Side-chain requirements of a minibinder against N-(5'-phosphoribosyl)anthranilate isomerase

The starting design was a helical minibinder of 81 residues, modelled against N-(5'-phosphoribosyl)anthranilate isomerase from a Calditrichota bacterium.

Target sequence: MISEYYLRIKICGITRREDALAAAALGADALGFIFYPGSPRYVDFDTAREISHALPAGIARVGVFVNPTRKMLGECMEILQPDLLQIHGAHDWEMLREFGGQRLLPAFQVKPDFNPEVLADCRAHCAAFLLDAYRPGKYGGTGRTFDWNLALRAKAHGPVVLSGGLSPENVYEAVSRVQPYAIDVNSGVESAPGIKDKQRLKNLFEMIKEFRHAPIQSPPQRFLAARCAR

Starting binder sequence: PLPPDPTPADLSAYLYAHPEDFEDFLNTYAERNAGDPEAQARAEEYREFIRSDPSDLEIAQFLHELPEEDRELLAEFLRRR

The two are predicted to dock like this:
């Protein structure tokens, strides 16, 4: 299929070498390592490096943080040398810029009052925007449905990585509605926190395979034009 | 178990494993502040959050954004359980 659209896939919360290799074999474009100790998906930098060394060079390595210090980011850069730094929480752009804007993937929680115009203010500081957004509500019926218009408006400001509760069961609709630069999937393909389910991974990639046909004359680009050679 | 001087990361790990304890805290908080509409609204907002089945990273960000005095009240409540 010759198309203007090509979907990239990030699998987050990698804790085991076998899960990283399974995702890579299925065609993941990026893998995420969570460096927040309060997460059941936490890994230290040395473990992430060992897993990263087993992976093909074409897969982006993403370090995932919540309110990191300059010291933590510096250590991650020394040990893992990730292609991207995914930052949840407060975005101290002055500090974060020290690591290169092309490396930054700021994350935003998309609540009902989320204003996509904040993305225009930060576009110069980052490679793309991760929207932690898809969450069918279990309370308050009217607030449970993800507002696709917020994600569509966000795309006007730059590449969007769509995240938040994506799974084989919902990913086709999400991609069809939003056509994001990439999806980010974590718990939706797990059998337990930090343990990927190989069958759910296969199902995920199968459900969205029609969005991954590159034109014959257009070679695949690296995830967010990641600069780091492996 | 929660350590004696928990960090936001310690609370995050605890609440991920035991979200029902946060609901218990909010019920107690709402009862003690029955005459305070802002406290009632805040308790309801937090209850809606925890009932949305938040991810580990969402819980982490929530706790880092929580005012320090609210984190201290939460930690005290959880230690007494």
């Amino acid at each position: 299929m010759i198309s203007e659209y090509y979907l990239r896939i990030k699998i987050c919360g990698i804790t085991r070498r076998e899960d990283a290799l399974a995702a890579a074999a299925l065609g993941a474009d990026a893998l995420g390592f969570i460096f927040y100790p309060g997460s059941p998906r936490y890994v230290d930098f040395d473990t992430a490096r060992e897993i990263s060394h087993a992976l093909p060079a074409g897969i982006a390595r993403v370090g995932v943080f919540v309110n990191p210090t300059r010291k933590m980011l510096g250590e991650c850069m020394e040990i893992l040398q990730p292609d991207l730094l995914q930052i949840h929480g407060a975005h101290d752009w002055e500090m974060l810029r020290e690591f290169g804007g092309q490396r930054l993937l700021p994350a935003f929680q998309v609540k009902p009052d989320f204003n996509p115009e904040v993305l225009a203010d930060c576009r110069a500081h980052c490679a793309a925007f991760l929207l932690d957004a898809y969450r069918p509500g279990k309370y308050g019926g009217t607030g449970r449905t993800f507002d696709w218009n917020l994600a569509l408006r966000a795309k006007a400001h730059g590449p969007v990585v769509l995240s938040g509760g994506l799974s084989p069961e919902n990913v086709y609709e999400a991609v069809s509605r939003v056509q994001p630069y990439a999806i980010d999937v974590n718990s939706g393909v797990e059998s337990a926190p930090g343990i990927k389910d190989k069958q759910r991974l296969k199902n995920l990639f199968e459900m969205i395979k029609e969005f991954r046909h590159a034109p014959i004359q257009s070679p695949p680009q690296r995830f967010l034009a990641a600069r780091c050679a492996r | 178990p929660l350590p004696p001087d928990p960090t936001p990361a310690d609370l995050s790990a605890y609440l991920y494993a035991h979200p029902e304890d946060f609901e218990d805290f909010l019920n107690t908080y709402a009862e003690r502040n029955a005459g305070d509409p802002e406290a009632q609204a805040r308790a309801e907002e937090y209850r809606e959050f925890i009932r949305s089945d938040p991810s580990d990273l969402e819980i982490a960000q929530f706790l880092h954004e929580l005012p320090e005095e609210d984190r201290e009240l939460l930690a005290e409540f959880l230690r007494r359980r």

Two binder helices formed most of the interface. Ala9, Ser12, Ala13 and Tyr16 of helix 1 lay along the target loop running from Tyr36 to Pro40. Helix 4, from Asp56 to His64, met the same loop and the neighbouring strands, while binder Asp53, just before it, made a backbone hydrogen bond with target Arg135.

All structures were computed, and each change in binding reflects a prediction of interface quality, not a measurement. Every design was made by mutating the best binder so far, called the baseline, and was compared with it.

1. His64→Asn made predicted binding far weaker. In helix 4, the histidine had rested against target Tyr36 and Asn67 and formed a hydrogen bond with the tyrosine. Asparagine can also form hydrogen bonds, but it is shorter and lacks the ring, so it may have been unable to reproduce that arrangement. The variant could not be placed reliably on the target, which left the cause uncertain.

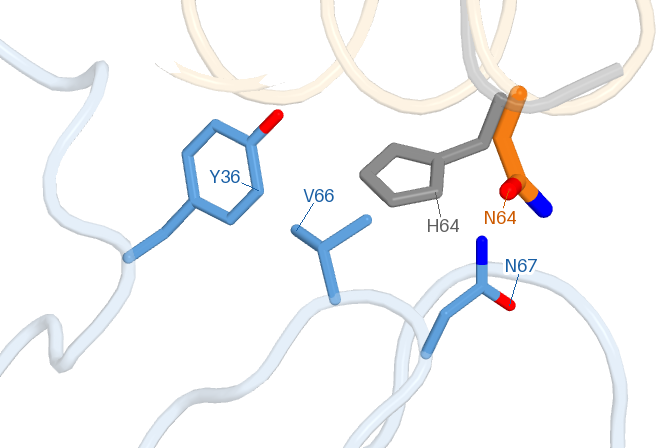
His64→Asn laid onto the baseline pose near target Tyr36, Val66 and Asn67, with the old side chain in gray, the new one in orange and target residues in blue. Throughout, dashed lines are the polar contacts of just the one model drawn; the text goes by what most predictions agree on, which may be fewer bonds.

2. With Ser55→Gln/Asp56→Leu/Glu58→Phe, computed binding went down sharply, and no dependable pose emerged. Binder Ser55 had only grazed target Asp132, but both acidic residues had charged partners. Asp56 formed a salt bridge with target Arg41 and a hydrogen bond with Ser39, while Glu58 paired with target Arg135, although it also lay near the like-charged Asp132. Hydrophobic replacements could supply neither salt bridge, but the loss could not be assigned to any one mutation.

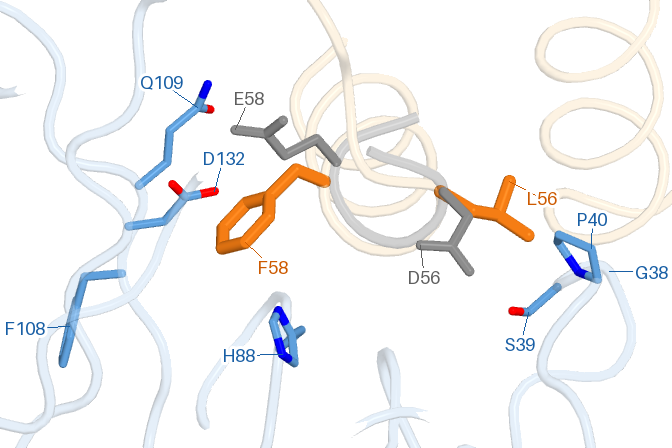
Glu58→Phe and Asp56→Leu, shown with target residues including Ser39, Pro40, Gln109 and Asp132.

3. The Pro8→Trp design was predicted to bind worse. The proline in helix 1 had made only marginal contact with target Tyr36, and the tryptophan gained a backbone hydrogen bond to that residue. However, binder Ala9 lost its contact with Tyr36, and binder Gln61 lost its hydrogen bonds to target Gly89 and Gln109. Accommodating the large indole may have disturbed the fit across both helices.

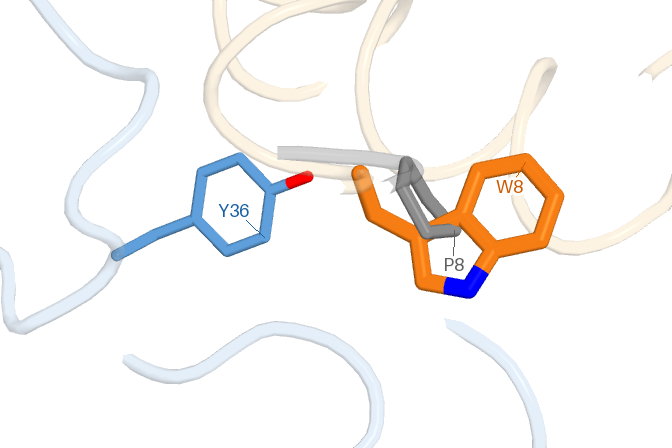
Pro8→Trp beside target Tyr36.

4. Predicted affinity fell with Ala13→Gln/Arg51→Asp/Ser55→Arg. Binder Gln13 kept the alanine's contact with target Gly38, and position 51 in helix 3 had no consistent partner before or after. The new Arg55 reached target Gly164 and formed a salt bridge with Asp132, but also approached the positively charged Arg135. Binder Gln61 lost its hydrogen bond to the backbone of target Gly89. Repulsion and this lost bond may have outweighed the new ion pair.

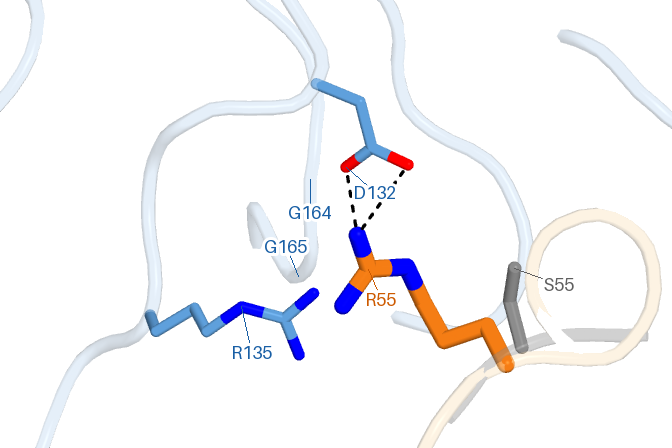
Ser55→Arg among target Asp132, Arg135, Gly164 and Gly165.

5. Asp56→Thr alone greatly reduced predicted binding, leaving the binder without a well-defined position. The aspartate, near the start of helix 4, had sat against target Ser39 and Pro40, hydrogen bonding to the serine and pairing with Arg41. Threonine offers a hydroxyl but no charge, so the result suggested that polarity alone was insufficient at this site.

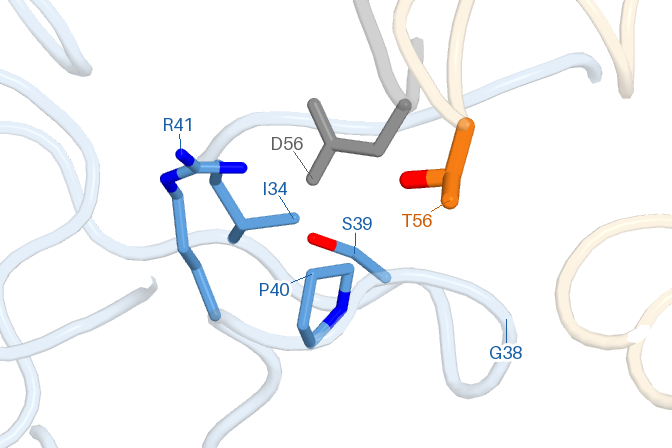
Asp56→Thr with target Ile34 and the loop from Gly38 to Arg41.

6. For Ala13→Tyr/Arg51→Val/Ser55→Ala, predicted binding was much weaker, and the complex was not modelled with confidence. Binder positions 51 and 55 had contributed little direct contact, whereas Ala13 lay against target Gly38. A methyl group lets a helix approach a glycine closely, and a tyrosine ring could have obstructed that approach. Effects of the other two mutations on the binder's own fold were also possible.

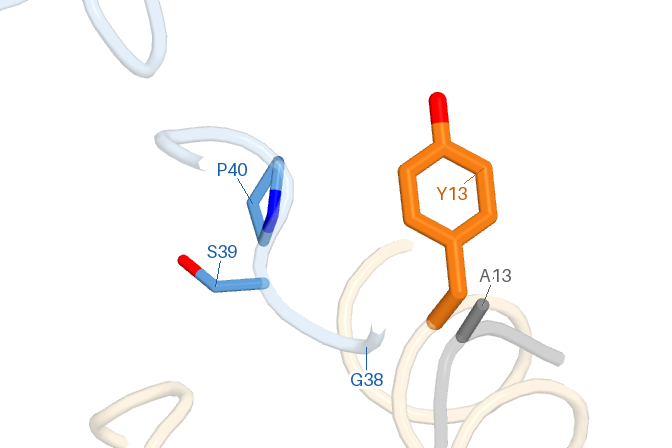
Ala13→Tyr next to target Gly38, Ser39 and Pro40.

7. Computed binding went down steeply with Asp53→Phe/Pro54→Ala/Leu57→Met, and no reliable pose was obtained. Binder Leu57 had nestled against the target strand residues Ile34 and His88, and the more flexible methionine might have fitted them less well. In the preceding binder loop, Asp53 had made the backbone hydrogen bond with target Arg135, while Pro54 had no lasting contact. Replacing both could have altered the entry into helix 4, but the effects could not be separated.

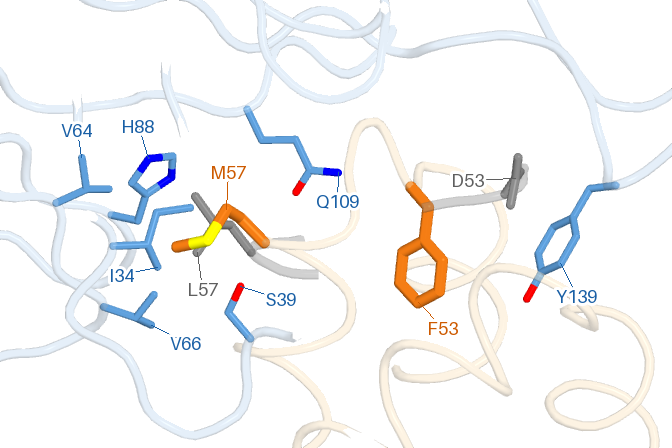
Leu57→Met and Asp53→Phe, with target residues including Ile34, Val66, His88 and Tyr139.

8. The Ala60→Arg design was predicted to bind far worse. The methyl group of this helix 4 alanine had been tucked against target Tyr36 and Val66. The variant had no convincing pose to inspect, but a long, charged side chain was probably difficult to accommodate in so close and largely nonpolar a contact.

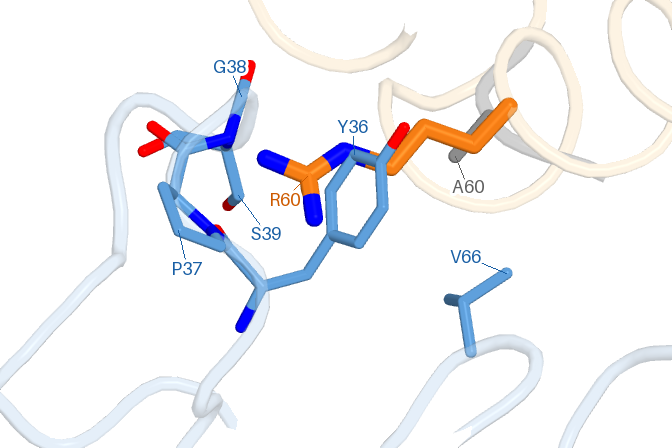
Ala60→Arg laid onto the baseline pose, with target Val66 and the loop from Tyr36 to Ser39.

9. Asp56→Tyr caused a large fall in predicted affinity and left the binding mode unresolved. Like threonine, tyrosine has a hydroxyl but cannot replace the salt bridge to target Arg41, and its ring may also have crowded target Ser39 and Pro40. The failure of both a small and a large neutral residue pointed to a need for the carboxylate.

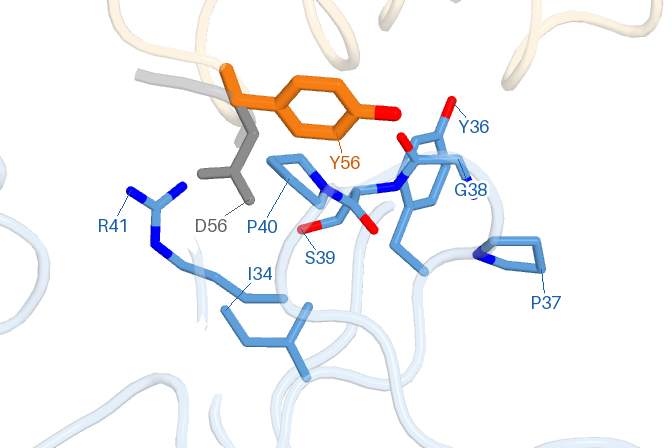
Asp56→Tyr beside target Ile34 and the loop from Tyr36 to Arg41.

10. Predicted binding was improved by Glu58→Ser, which became the new baseline. The glutamate's salt bridge with target Arg135 disappeared, but so did its unfavourable proximity to target Asp132. The serine formed hydrogen bonds with Asp132 and Gln109 of the target, including a backbone hydrogen bond with the latter. Elsewhere, binder Tyr16 gained a hydrogen bond to target Arg41, and binder Glu48 a salt bridge to target Arg144, while binder Gln61 lost its hydrogen bond to target Gln109. Exchanging repulsion for a short hydrogen-bond donor appeared to be worth more than the original ion pair.

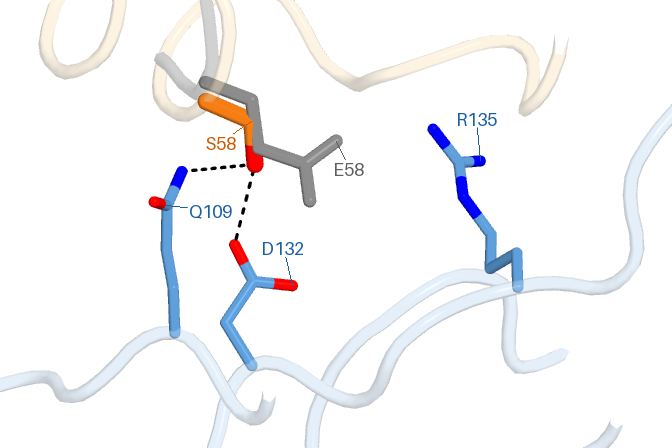
Glu58→Ser with target Gln109, Asp132 and Arg135.

11. Against this baseline, Ala9→Gln/Pro54→Asn/Ser58→Phe made predicted binding far weaker. Binder Phe58 touched target Gln109 and Asp132 but made none of the serine's hydrogen bonds. Binder Gln9 contacted target Tyr36 and Pro37 without the alanine's backbone hydrogen bond to Tyr36. Binder Asn54 bonded to target Ser163, whereas the proline had only brushed Arg135. The binder shifted, bringing its Phe49 onto target Arg135, while its Tyr16 lost the bond to Arg41 and its Ser52 and Gln61 left target Tyr134 and Gln109, respectively. The new contacts apparently did not compensate for the lost polar interactions.

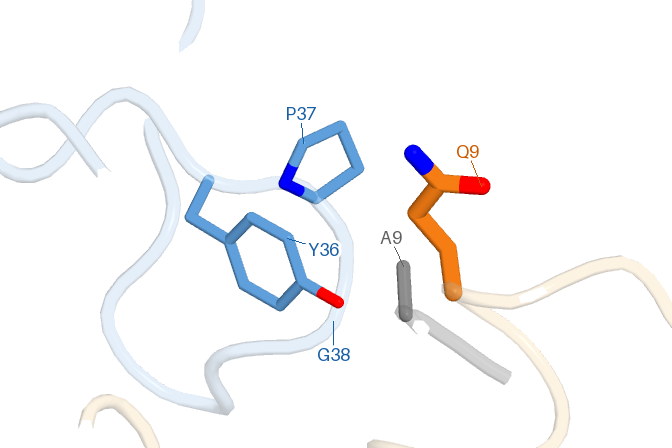
Ala9→Gln alongside target Tyr36, Pro37 and Gly38.

12. Ala9→Asp/Ala13→Asp/Ala60→Glu sharply reduced predicted binding and gave no trustworthy pose. Binder Ala9 and Ala60 had both met target Tyr36, with Ala60 also touching Val66, and binder Ala13 had faced target Gly38. Carboxylates at these close contacts would probably have to shed water without gaining a positive partner. The result agreed with that of Ala60→Arg, although it did not isolate position 60.

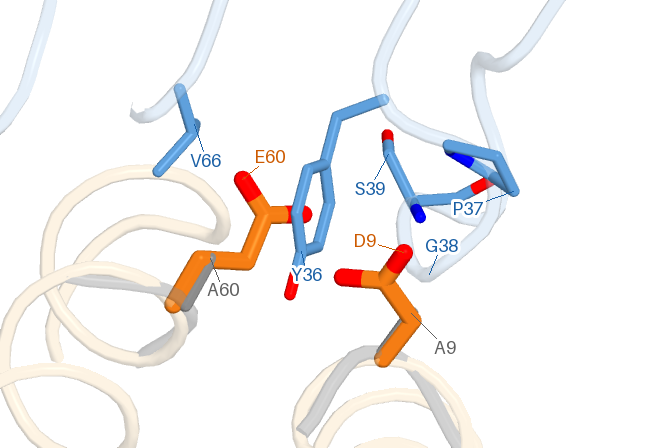
Ala60→Glu and Ala9→Asp laid onto the baseline pose, with target Tyr36 to Ser39 and Val66.

13. With Asp56→Leu, computed binding went down greatly, and the binder again lacked a reliable placement. Leucine resembles aspartate in branching, but its side chain can neither hydrogen bond to target Ser39 nor pair with Arg41. This mutation had been part of design 2, and it now proved damaging by itself, even with Ser58 present.

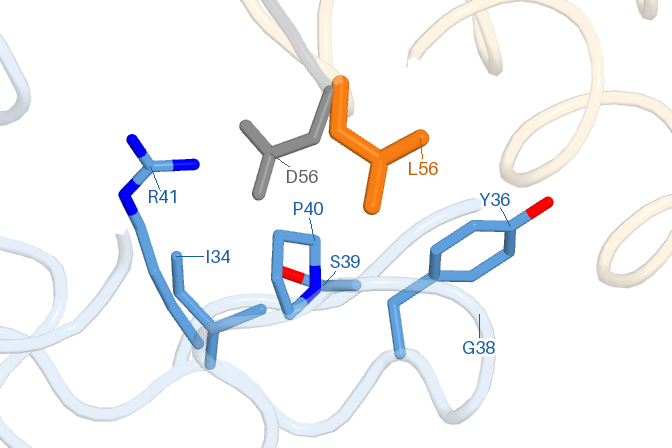
Asp56→Leu with target Ile34, Tyr36 and Gly38 to Arg41.

14. Predicted affinity rose with Gln61→Val/His64→Ser/Glu68→Pro, and all three were carried into the baseline. Binder Gln61 had lain against target Gly89 and Gln109, whereas the compact valine met His88 and Gly89, perhaps extending the nonpolar contact of binder Leu57. Binder Ser64 kept the hydrogen bond that histidine had made to target Asn67 in the previous baseline, but gave up the interactions with Tyr36. Position 68, in helix 5, had no persistent target contact in either form. Binder Ala9 exchanged its packing against target Tyr36 for Pro37, and the salt bridge from binder Glu48 to target Arg144 was lost. No single mutation could be credited. Histidine was evidently dispensable in this setting, and the contacts did not explain why asparagine had fared so poorly in design 1.

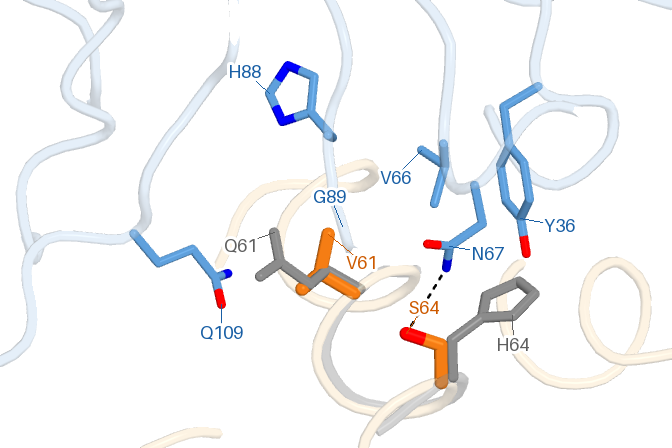
Gln61→Val and His64→Ser, with target residues including Tyr36, Asn67, His88 and Gly89.

15. Pro8→Arg left predicted binding essentially unchanged, and the baseline was retained. Like the proline, the arginine only skimmed target Tyr36. Its flexible side chain could presumably turn towards solvent at this edge of the interface, more readily than the bulky tryptophan of design 3.

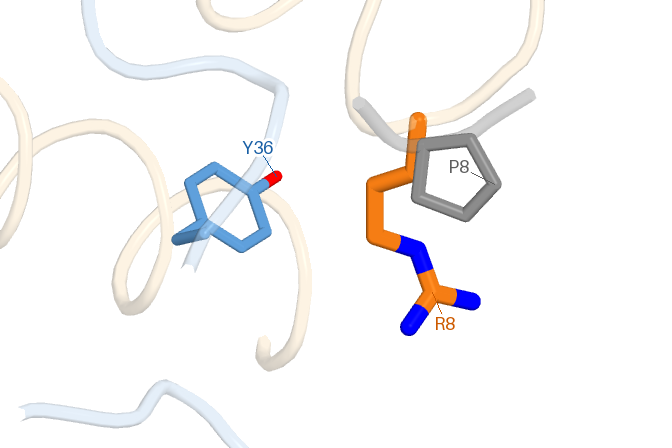
Pro8→Arg near target Tyr36.

The best binder overall was design 14, carrying Glu58→Ser/Gln61→Val/His64→Ser/Glu68→Pro. It was predicted to bind far better than the starting design, and its interface was modelled with confidence.

Final binder sequence: PLPPDPTPADLSAYLYAHPEDFEDFLNTYAERNAGDPEAQARAEEYREFIRSDPSDLSIAVFLSELPPEDRELLAEFLRRR

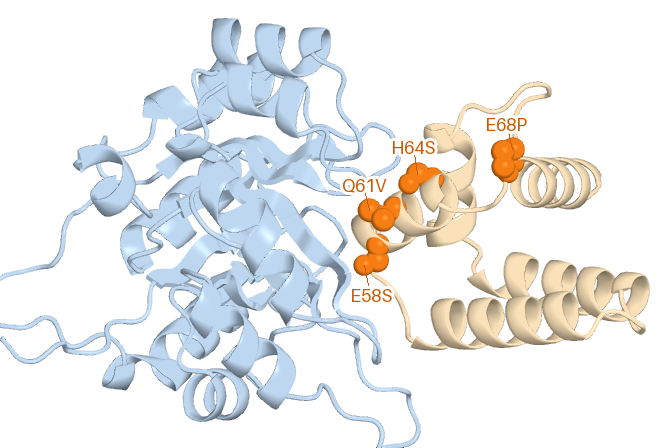
The final complex, with the target in pale blue, the binder in pale orange and the side chains that differ from the start as orange spheres.

Taken together, the predictions favoured an interface centred on binder helix 4. Position 56 called for aspartate to engage target Ser39 and Arg41, and position 58 favoured a small, neutral hydrogen-bonding residue facing target Gln109 and Asp132. Compact nonpolar residues filled out this face: Leu57 against target Ile34 and His88, Ala60 against Tyr36 and Val66, and Val61 against His88 and Gly89. Binder Ser64 supplied a hydrogen bond to target Asn67, although it and Val61 were supported only in combination with Pro68. In helix 1, Ala9, Ser12, Ala13 and Tyr16 followed the target loop from Tyr36 to Pro40, and no design that enlarged either alanine improved predicted binding. The predictions argued against neutral replacements for binder Asp56, long charged residues at position 60, an acid beside target Asp132, asparagine at position 64 and tryptophan at position 8. Phenylalanine at position 58 also appeared unfavourable, though it was tested only alongside other mutations.